A methionine lies in the middle of a helical patch on the target, a DnaJ domain-containing protein from Blumeria. Other methionines, a leucine and a valine surround it, with charged and polar side chains toward the edges. The designs here are ranked variants of a 67-residue minibinder directed at this patch. Every structure and every effect on binding described is a computed prediction, and none is a measurement.

Target sequence: MRMSFPRYISRGLDRTSCLQICGRCMTNSNPLSRGRNLATKTYYELFPETLKAGPPPAGTFHVDSRALRGEFLQLQAVSHPDRHAASAKGAAEAESAQINEAYSVLQNSLARAQYLLSLKGINVTADDMATPEPELLMEVMEVMEEIDETDSQDDLEKLRSVNSHKIKRSEDILEQAFGRDDWEDARRETIRLKYWTNIKNRINDLEYSGNAGEPRKCEDI

Starting binder: MSHAGWRERKLILRVQITVLLYQMWAATGGKDPAHEAEFKDTKPKFRAKMTDAERAEFDRRFNAATA

Co-folded model of the target and the binder:
């Protein structure tokens, strides 16, 4: 399956010709754009020490996880509602929640990729049944079957290692795609990364329970 | 995810694969032997791995998607 689609109408139109198809307003510093959340910071702006250059392409897709966690904890220590008078607790709670949400998204490469795409109006979240290449779907199915046939922690760990390399490859491809503003390639690779991330989560569930191939209890809550 | 959720995800993926293989074959007007063989080999293989309830749901979803 191909994912090509027209993103613009014609170059023969005036200066507004591309606005009706894309999220161009996010690349526009126009002060008259009152309908956008220009006063709302991106999640990247909440972490100026770790994420100085901002989101791709200016900054990198890969994130220094240790530095991000350290800055997150420092920000929480300052903004936590327990450190404020009762009259300011509502604002502190809102800020702390925003910091928590931004950290949860930026520390996870799949969520980070989905967030970056969402800034361009591209939604790749729970509804990812877009039609990928049959070869990808067959590859995913084979891995899911291998997981179900695994009887030992040693074999499960081998599957985890293979899957980790697939995740790393997807992250490297996303680095290049976001770096060159290739949103179609980024969208396609984010779909692949979602499959590999779901597989990682399944392997984690099986290792946590110690019951390869049996349901794990944390999904029972 | 639960074991039931994992099995459902596999069912959905098998439906997706089978629909795509059918559509690739149909796009050739039914005249490409390689696409025909791939579809006709894959669908029974997937169904053989299913319970009766899963097969019924697979067939329902496949038929709906290719109608």

The starting binder lays its first helix along the site. Its Leu13 and Ile17 rest on the nonpolar surface around target Met141, while its Trp6 lies against target Met144, Ile147 and Arg202. Binder Lys10 forms a salt bridge with target Asp148, and binder Arg14 and Lys49 pair with target Glu145. Each design is made from the best one so far, called the incumbent, and is compared with it.

Changing binder Leu13 to Asn is expected to hurt binding greatly. The leucine sits against target Leu137, Val140 and Met141, whereas the variant cannot be placed on the target with confidence. Asparagine is similar in size, but its amide needs hydrogen-bond partners that this greasy surface probably cannot supply.

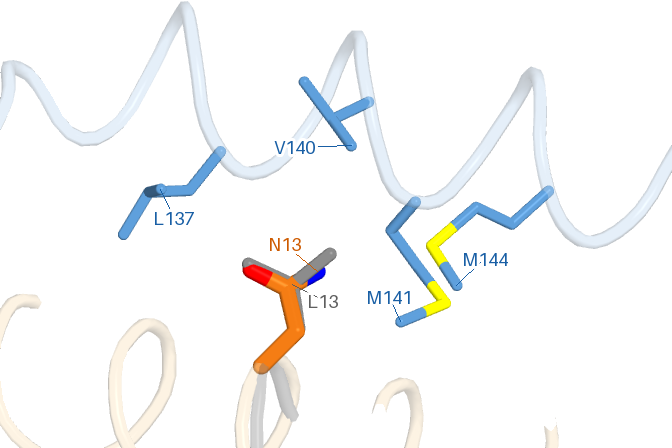
Leu13 to Asn, overlaid on the earlier pose, with the old side chain gray, the new one orange, and target Leu137, Val140, Met141 and Met144 blue. Each close-up shows one of several predicted models, with close polar atoms joined by dashes; the discussion ignores those that don't recur across predictions.

Met1 to Phe, in the binder's opening loop, makes little predicted difference. The methionine's backbone hydrogen bond to target Asp205 gives way to contact between the phenylalanine and target Ile221. The exchange may be roughly even, and the starting design remains the incumbent.

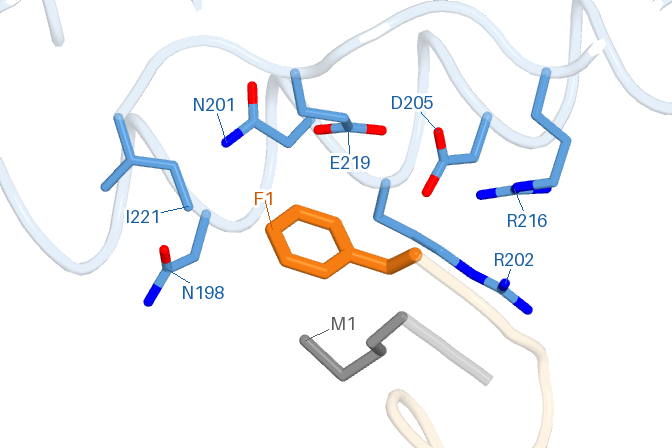
Met1 to Phe, with target residues including Arg202, Asp205 and Ile221.

Combining Met1 to Tyr with Lys10 to His brings a predicted loss. The tyrosine keeps the backbone bond to target Asp205. The histidine lies against target Met144, Glu145 and Asp148, but offers Asp148 a hydrogen bond where lysine makes a salt bridge. Histidine is mostly uncharged at neutral pH, so the weaker pairing is a likely cause, though the two changes are not separated.

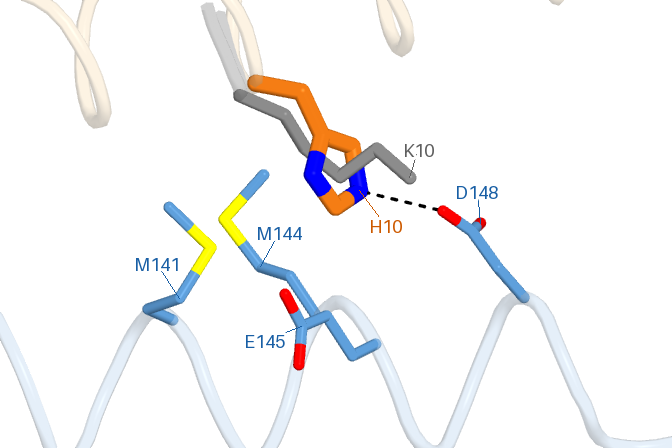
Lys10 to His beside target Met141, Met144, Glu145 and Asp148.

Met1 to His together with Trp6 to Asp is expected to hurt severely. No reliable pose emerges, so only the old contacts offer clues. Tryptophan supplies a broad ring for packing and donates a hydrogen bond to target Asp148. Aspartate can do neither and might repel that acid, although the histidine could also contribute to the result.

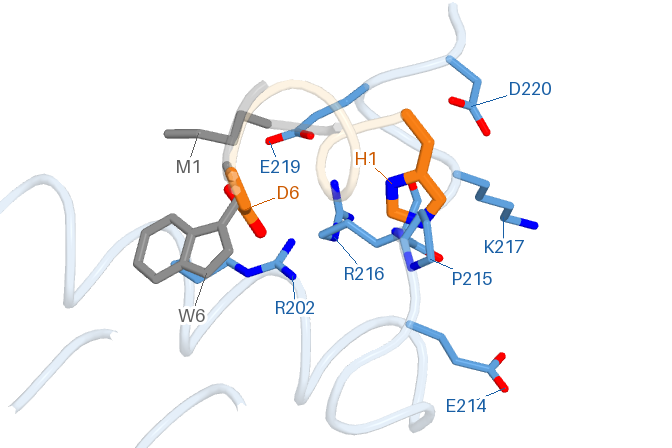
Trp6 to Asp and Met1 to His, superimposed on the earlier pose near target Arg202, Lys217 and Glu219.

A design pairing Ser2 to Ile with Trp6 to Asp also gives a large predicted loss. The serine, in the binder's opening loop, only grazes target Arg202, and the variant's placement is again uncertain. Trp6 to Asp is common to both designs, which points to it as the cause without isolating it.

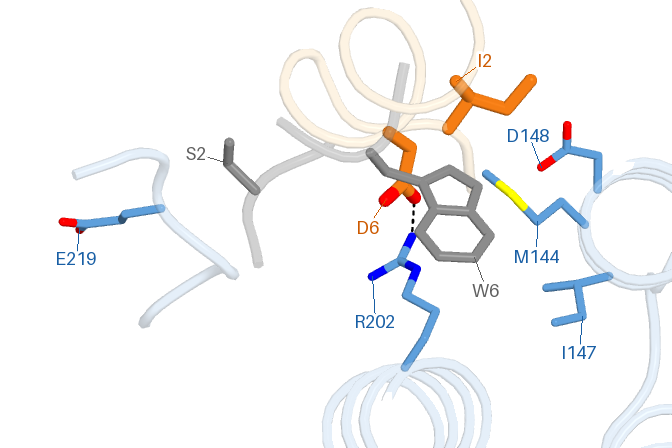
Trp6 to Asp and Ser2 to Ile, with target Met144, Ile147, Asp148 and Arg202.

With Gln23 to Tyr, farther along the binder's first helix, predicted binding stays about level. The glutamine has no lasting contact, while the tyrosine reaches target Tyr8. The binder shifts, bringing its Leu20 onto target Leu137 and taking its Gln16 off target Met129, so the gains may simply be offset.

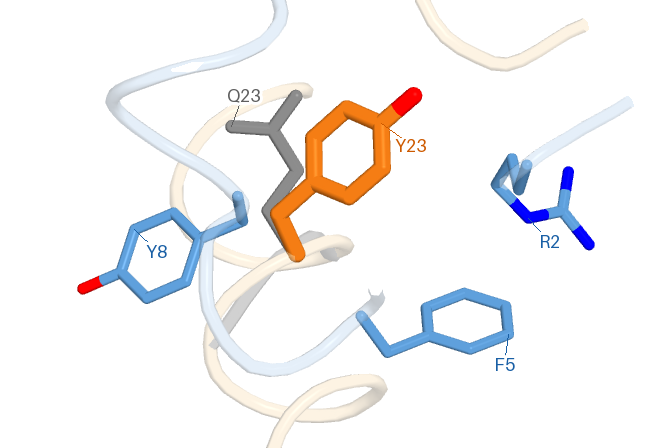
Gln23 to Tyr near target Arg2, Phe5 and Tyr8, with the old binder overlaid on the new pose.

His3 to Tyr plus Ile17 to Phe is expected to hurt. Either residue at binder position 3 only brushes target Arg202, and the phenylalanine meets target Leu137, Met138 and Met141 just as isoleucine does. The pose moves, however: binder Leu13 and Arg14 leave target Met141, and Leu13 settles against target Met144 and Tyr195. The bulkier ring at 17 may displace the helix, but neither change is tested alone.

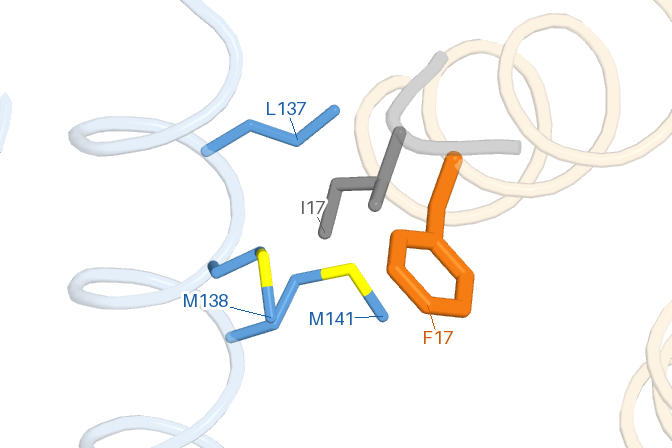
Ile17 to Phe against target Leu137, Met138 and Met141.

His3 to Glu and Phe46 to Tyr together yield a predicted gain. The glutamate turns a glancing contact with target Arg202 into a salt bridge. The tyrosine, on the binder's second helix, only skims target Met141 and Glu145. The new charge pair seems the likelier source of the gain, which comes even as binder Trp6 slips off target Ile147 and binder Gln16 off target Met129. Both changes are carried forward in the new incumbent.

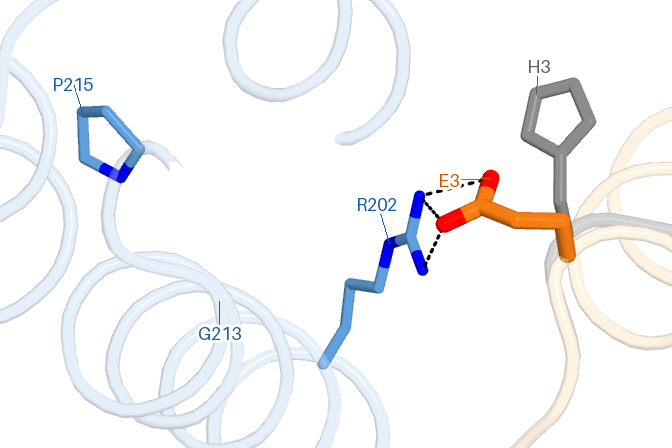
His3 to Glu, with target Arg202, Gly213 and Pro215.

A large predicted loss follows from Lys10 to Glu. The lysine's salt bridge to target Asp148 is replaced by two negative charges close together. Their repulsion plausibly drives the accompanying shift, in which binder Glu3 loses target Arg202 and binder Met1 and Trp6 lose their hydrogen bonds. Binder Arg14 picks up Asp148, apparently without making up the difference.

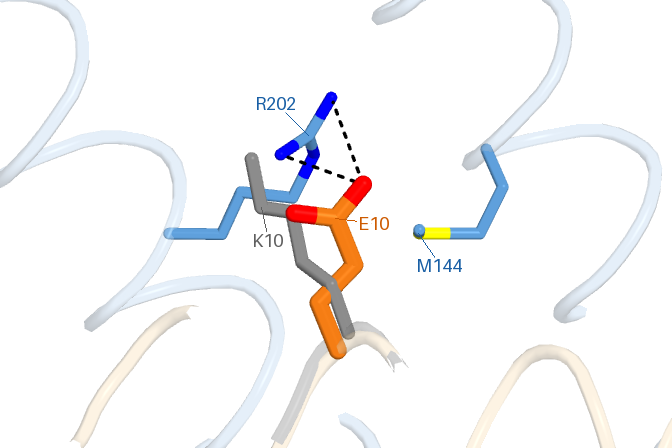
Lys10 to Glu near target Met144 and Arg202, with the old binder superimposed on the new pose.

Lys10 to Trp is likewise expected to hurt a great deal. The ring rests on target Met144 and Arg202 but has no charge to offer Asp148. Binder Trp6 moves away from target Met144 and Asp148 toward Asn198, Asn201 and Asp205, and binder Leu13 loses target Leu137. Bulk appears to be no substitute for a positive charge here.

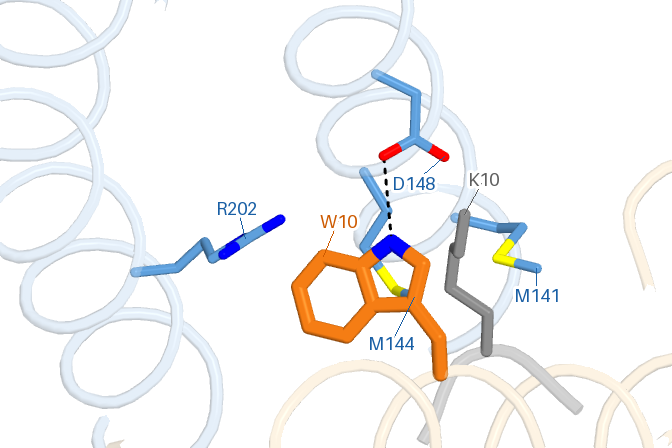
Lys10 to Trp among target Met141, Met144, Asp148 and Arg202.

Leu13 to Tyr is predicted to be about neutral. The tyrosine keeps target Val140 and Met141, gives up Leu137, and adds Met144 and Tyr195 as the pose adjusts. Unlike asparagine, it has a broad nonpolar face, which may explain why the site tolerates it. The incumbent keeps its leucine.

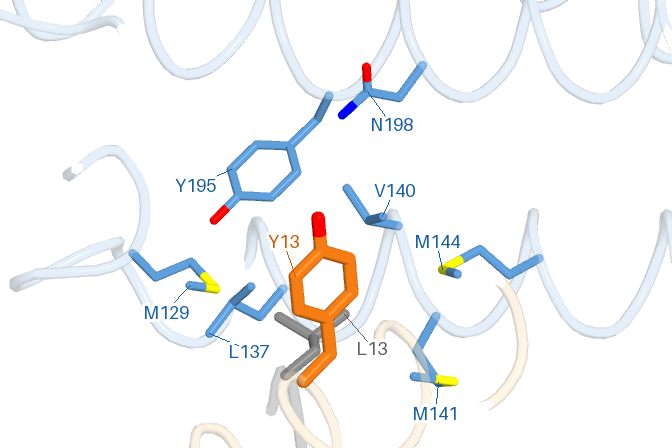
Leu13 to Tyr, with target Leu137, Val140, Met141, Met144 and Tyr195.

For Arg9 to Ala with Leu13 to Arg, the prediction is a loss. Binder position 9 makes only faint contact before and after. The arginine at 13 reaches target Leu137 and Tyr195 but leaves Val140 and Met141, and binder Arg14 loses its bridge to target Glu145. A charge probably suits this nonpolar patch poorly, though the alanine may share responsibility.

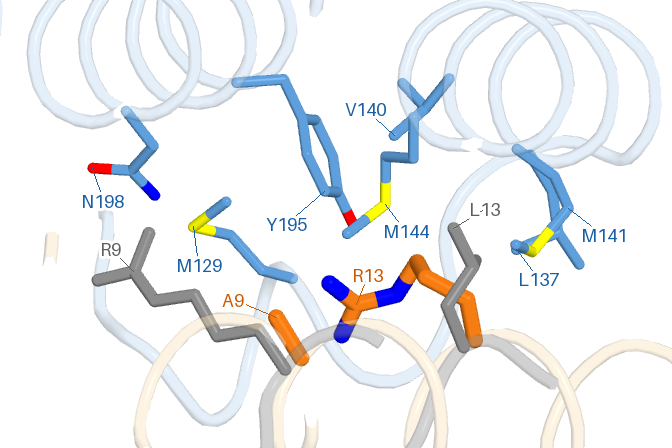
Leu13 to Arg and Arg9 to Ala, with target residues including Leu137, Val140, Met141, Tyr195 and Asn198.

Glu3 to Trp combined with Arg14 to Ile is expected to hurt markedly. The tryptophan finds no stable partner in place of the salt bridge to target Arg202. The isoleucine stays on target Met141 but cannot pair with Glu145. Losing these charge pairs is a reasonable explanation, although this design cannot say which matters more.

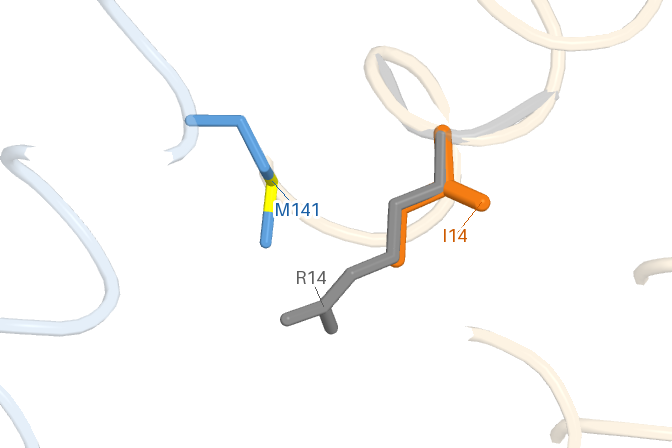
Arg14 to Ile beside target Met141, with the old binder placed on the new pose.

Arg14 to Met with Leu21 to Phe leaves predicted binding much as it is. The methionine also keeps target Met141 and loses Glu145, while the phenylalanine touches target Met138 more lightly than leucine does. Binder Trp6 gains packing against target Ile147 and Asp148. The bridge from position 14 thus seems dispensable, suggesting that the preceding loss owes more to removing Glu3 or to isoleucine's branched shape. Neither change is kept.

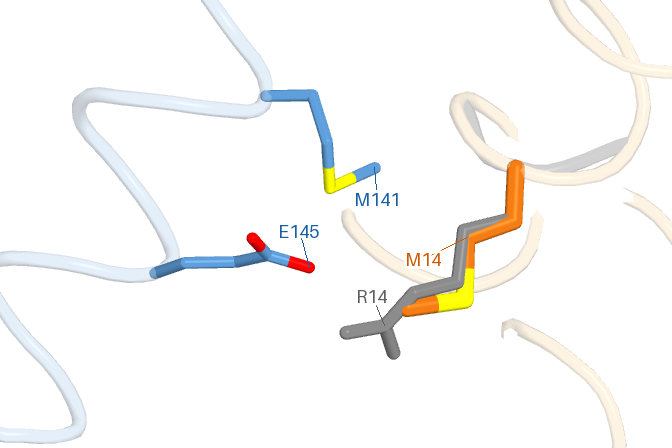
Arg14 to Met near target Met141 and Glu145, with the old binder overlaid on the new pose.

Arg9 to Tyr is expected to help. Where the arginine only grazes target Met144 and Asn198, the tyrosine packs against both and hydrogen-bonds to Asn198. A ring with a polar tip seems well matched to this border between nonpolar and polar surface. As the pose shifts, binder Trp6 meets target Asn201 and switches its hydrogen bond from Asp148 to Asp205, while binder Lys10 comes near the like charge of target Arg202. This design becomes the incumbent.

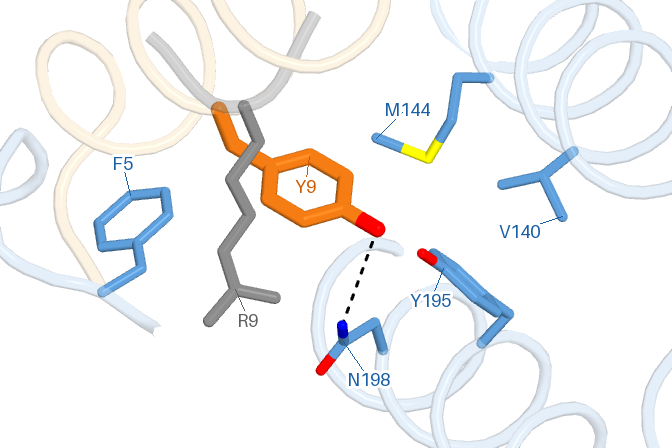
Arg9 to Tyr, with target Val140, Met144, Tyr195 and Asn198.

Neither gain nor loss is predicted for Lys10 to Arg with Ile12 to Phe. The arginine preserves the salt bridge to target Asp148, consistent with a need for positive charge there. The phenylalanine reaches target Ala130 from a position otherwise lacking steady contact, and binder Gln16 bonds to that alanine's backbone. Binder Leu13 and Leu20 lose target Leu137 and Thr131 respectively, perhaps cancelling the benefit. The incumbent stands.

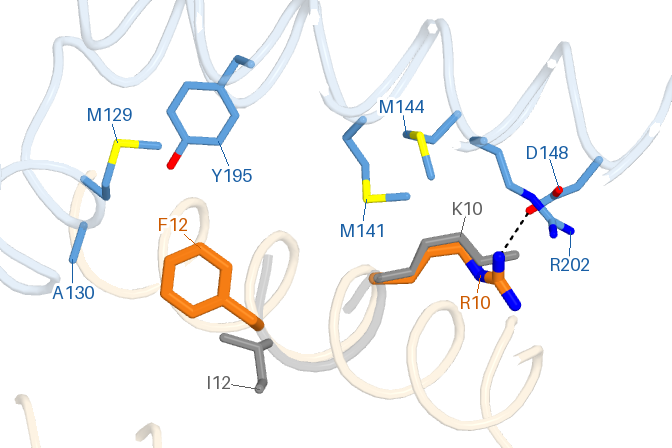
Lys10 to Arg and Ile12 to Phe, with target Ala130, Met141, Asp148 and Arg202.

Met24 to Glu with Glu57 to Met has little expected effect. The new glutamate still rests on target Pro134, though it now lies near the negative charges of target Glu133 and Glu135. Position 57, on the binder's third helix, makes no lasting contact in either form. The contacts do not explain why the like charges carry no apparent cost, and neither change is retained.

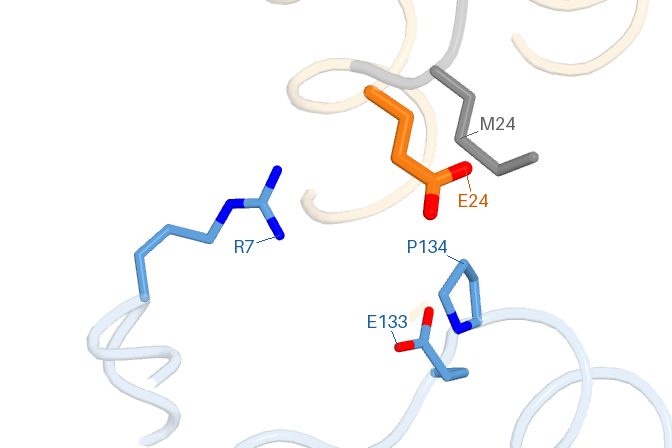
Met24 to Glu near target Arg7, Glu133 and Pro134.

The best design overall carries His3 to Glu, Arg9 to Tyr and Phe46 to Tyr. It shows a large predicted gain over the start, and its interface is modelled with confidence.

Its sequence: MSEAGWREYKLILRVQITVLLYQMWAATGGKDPAHEAEFKDTKPKYRAKMTDAERAEFDRRFNAATA

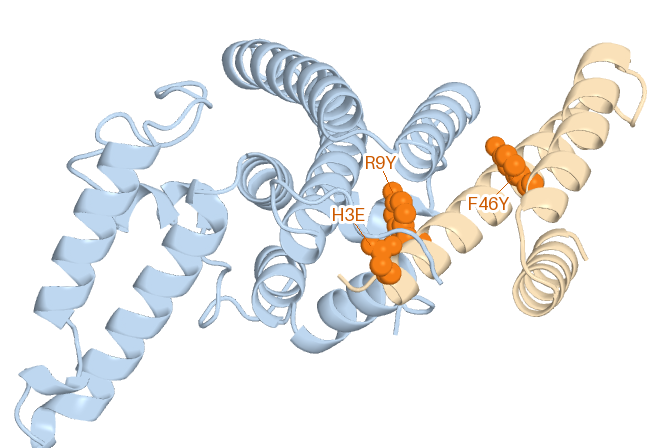
The whole final complex, with the target pale blue, the binder pale orange, and the side chains that differ from the start as orange spheres.

The predictions favor a binder helix that covers the surface around target Met141 with nonpolar side chains. Leucine suits binder position 13, where tyrosine is also tolerated, and isoleucine suits 17. Binder Leu20 and Met24 extend the contact to target Pro134. Aromatic residues able to form hydrogen bonds are favored where target Met144 meets the polar residues of the neighbouring helix: binder Tyr9 bonds to target Asn198, and binder Trp6 to target Asp205.

Around this core, the predictions favor complementary charges, namely lysine or arginine at binder position 10 for target Asp148 and, on evidence from paired changes, glutamate at 3 for target Arg202. Binder Arg14 and Lys49 pair with target Glu145, though the arginine appears replaceable by methionine. The clearest things to avoid are a small polar residue at binder position 13 and an acid or a bulky neutral ring at 10. Designs with paired changes also argue against aspartate at 6, arginine at 13, phenylalanine at 17 and giving up the glutamate at 3.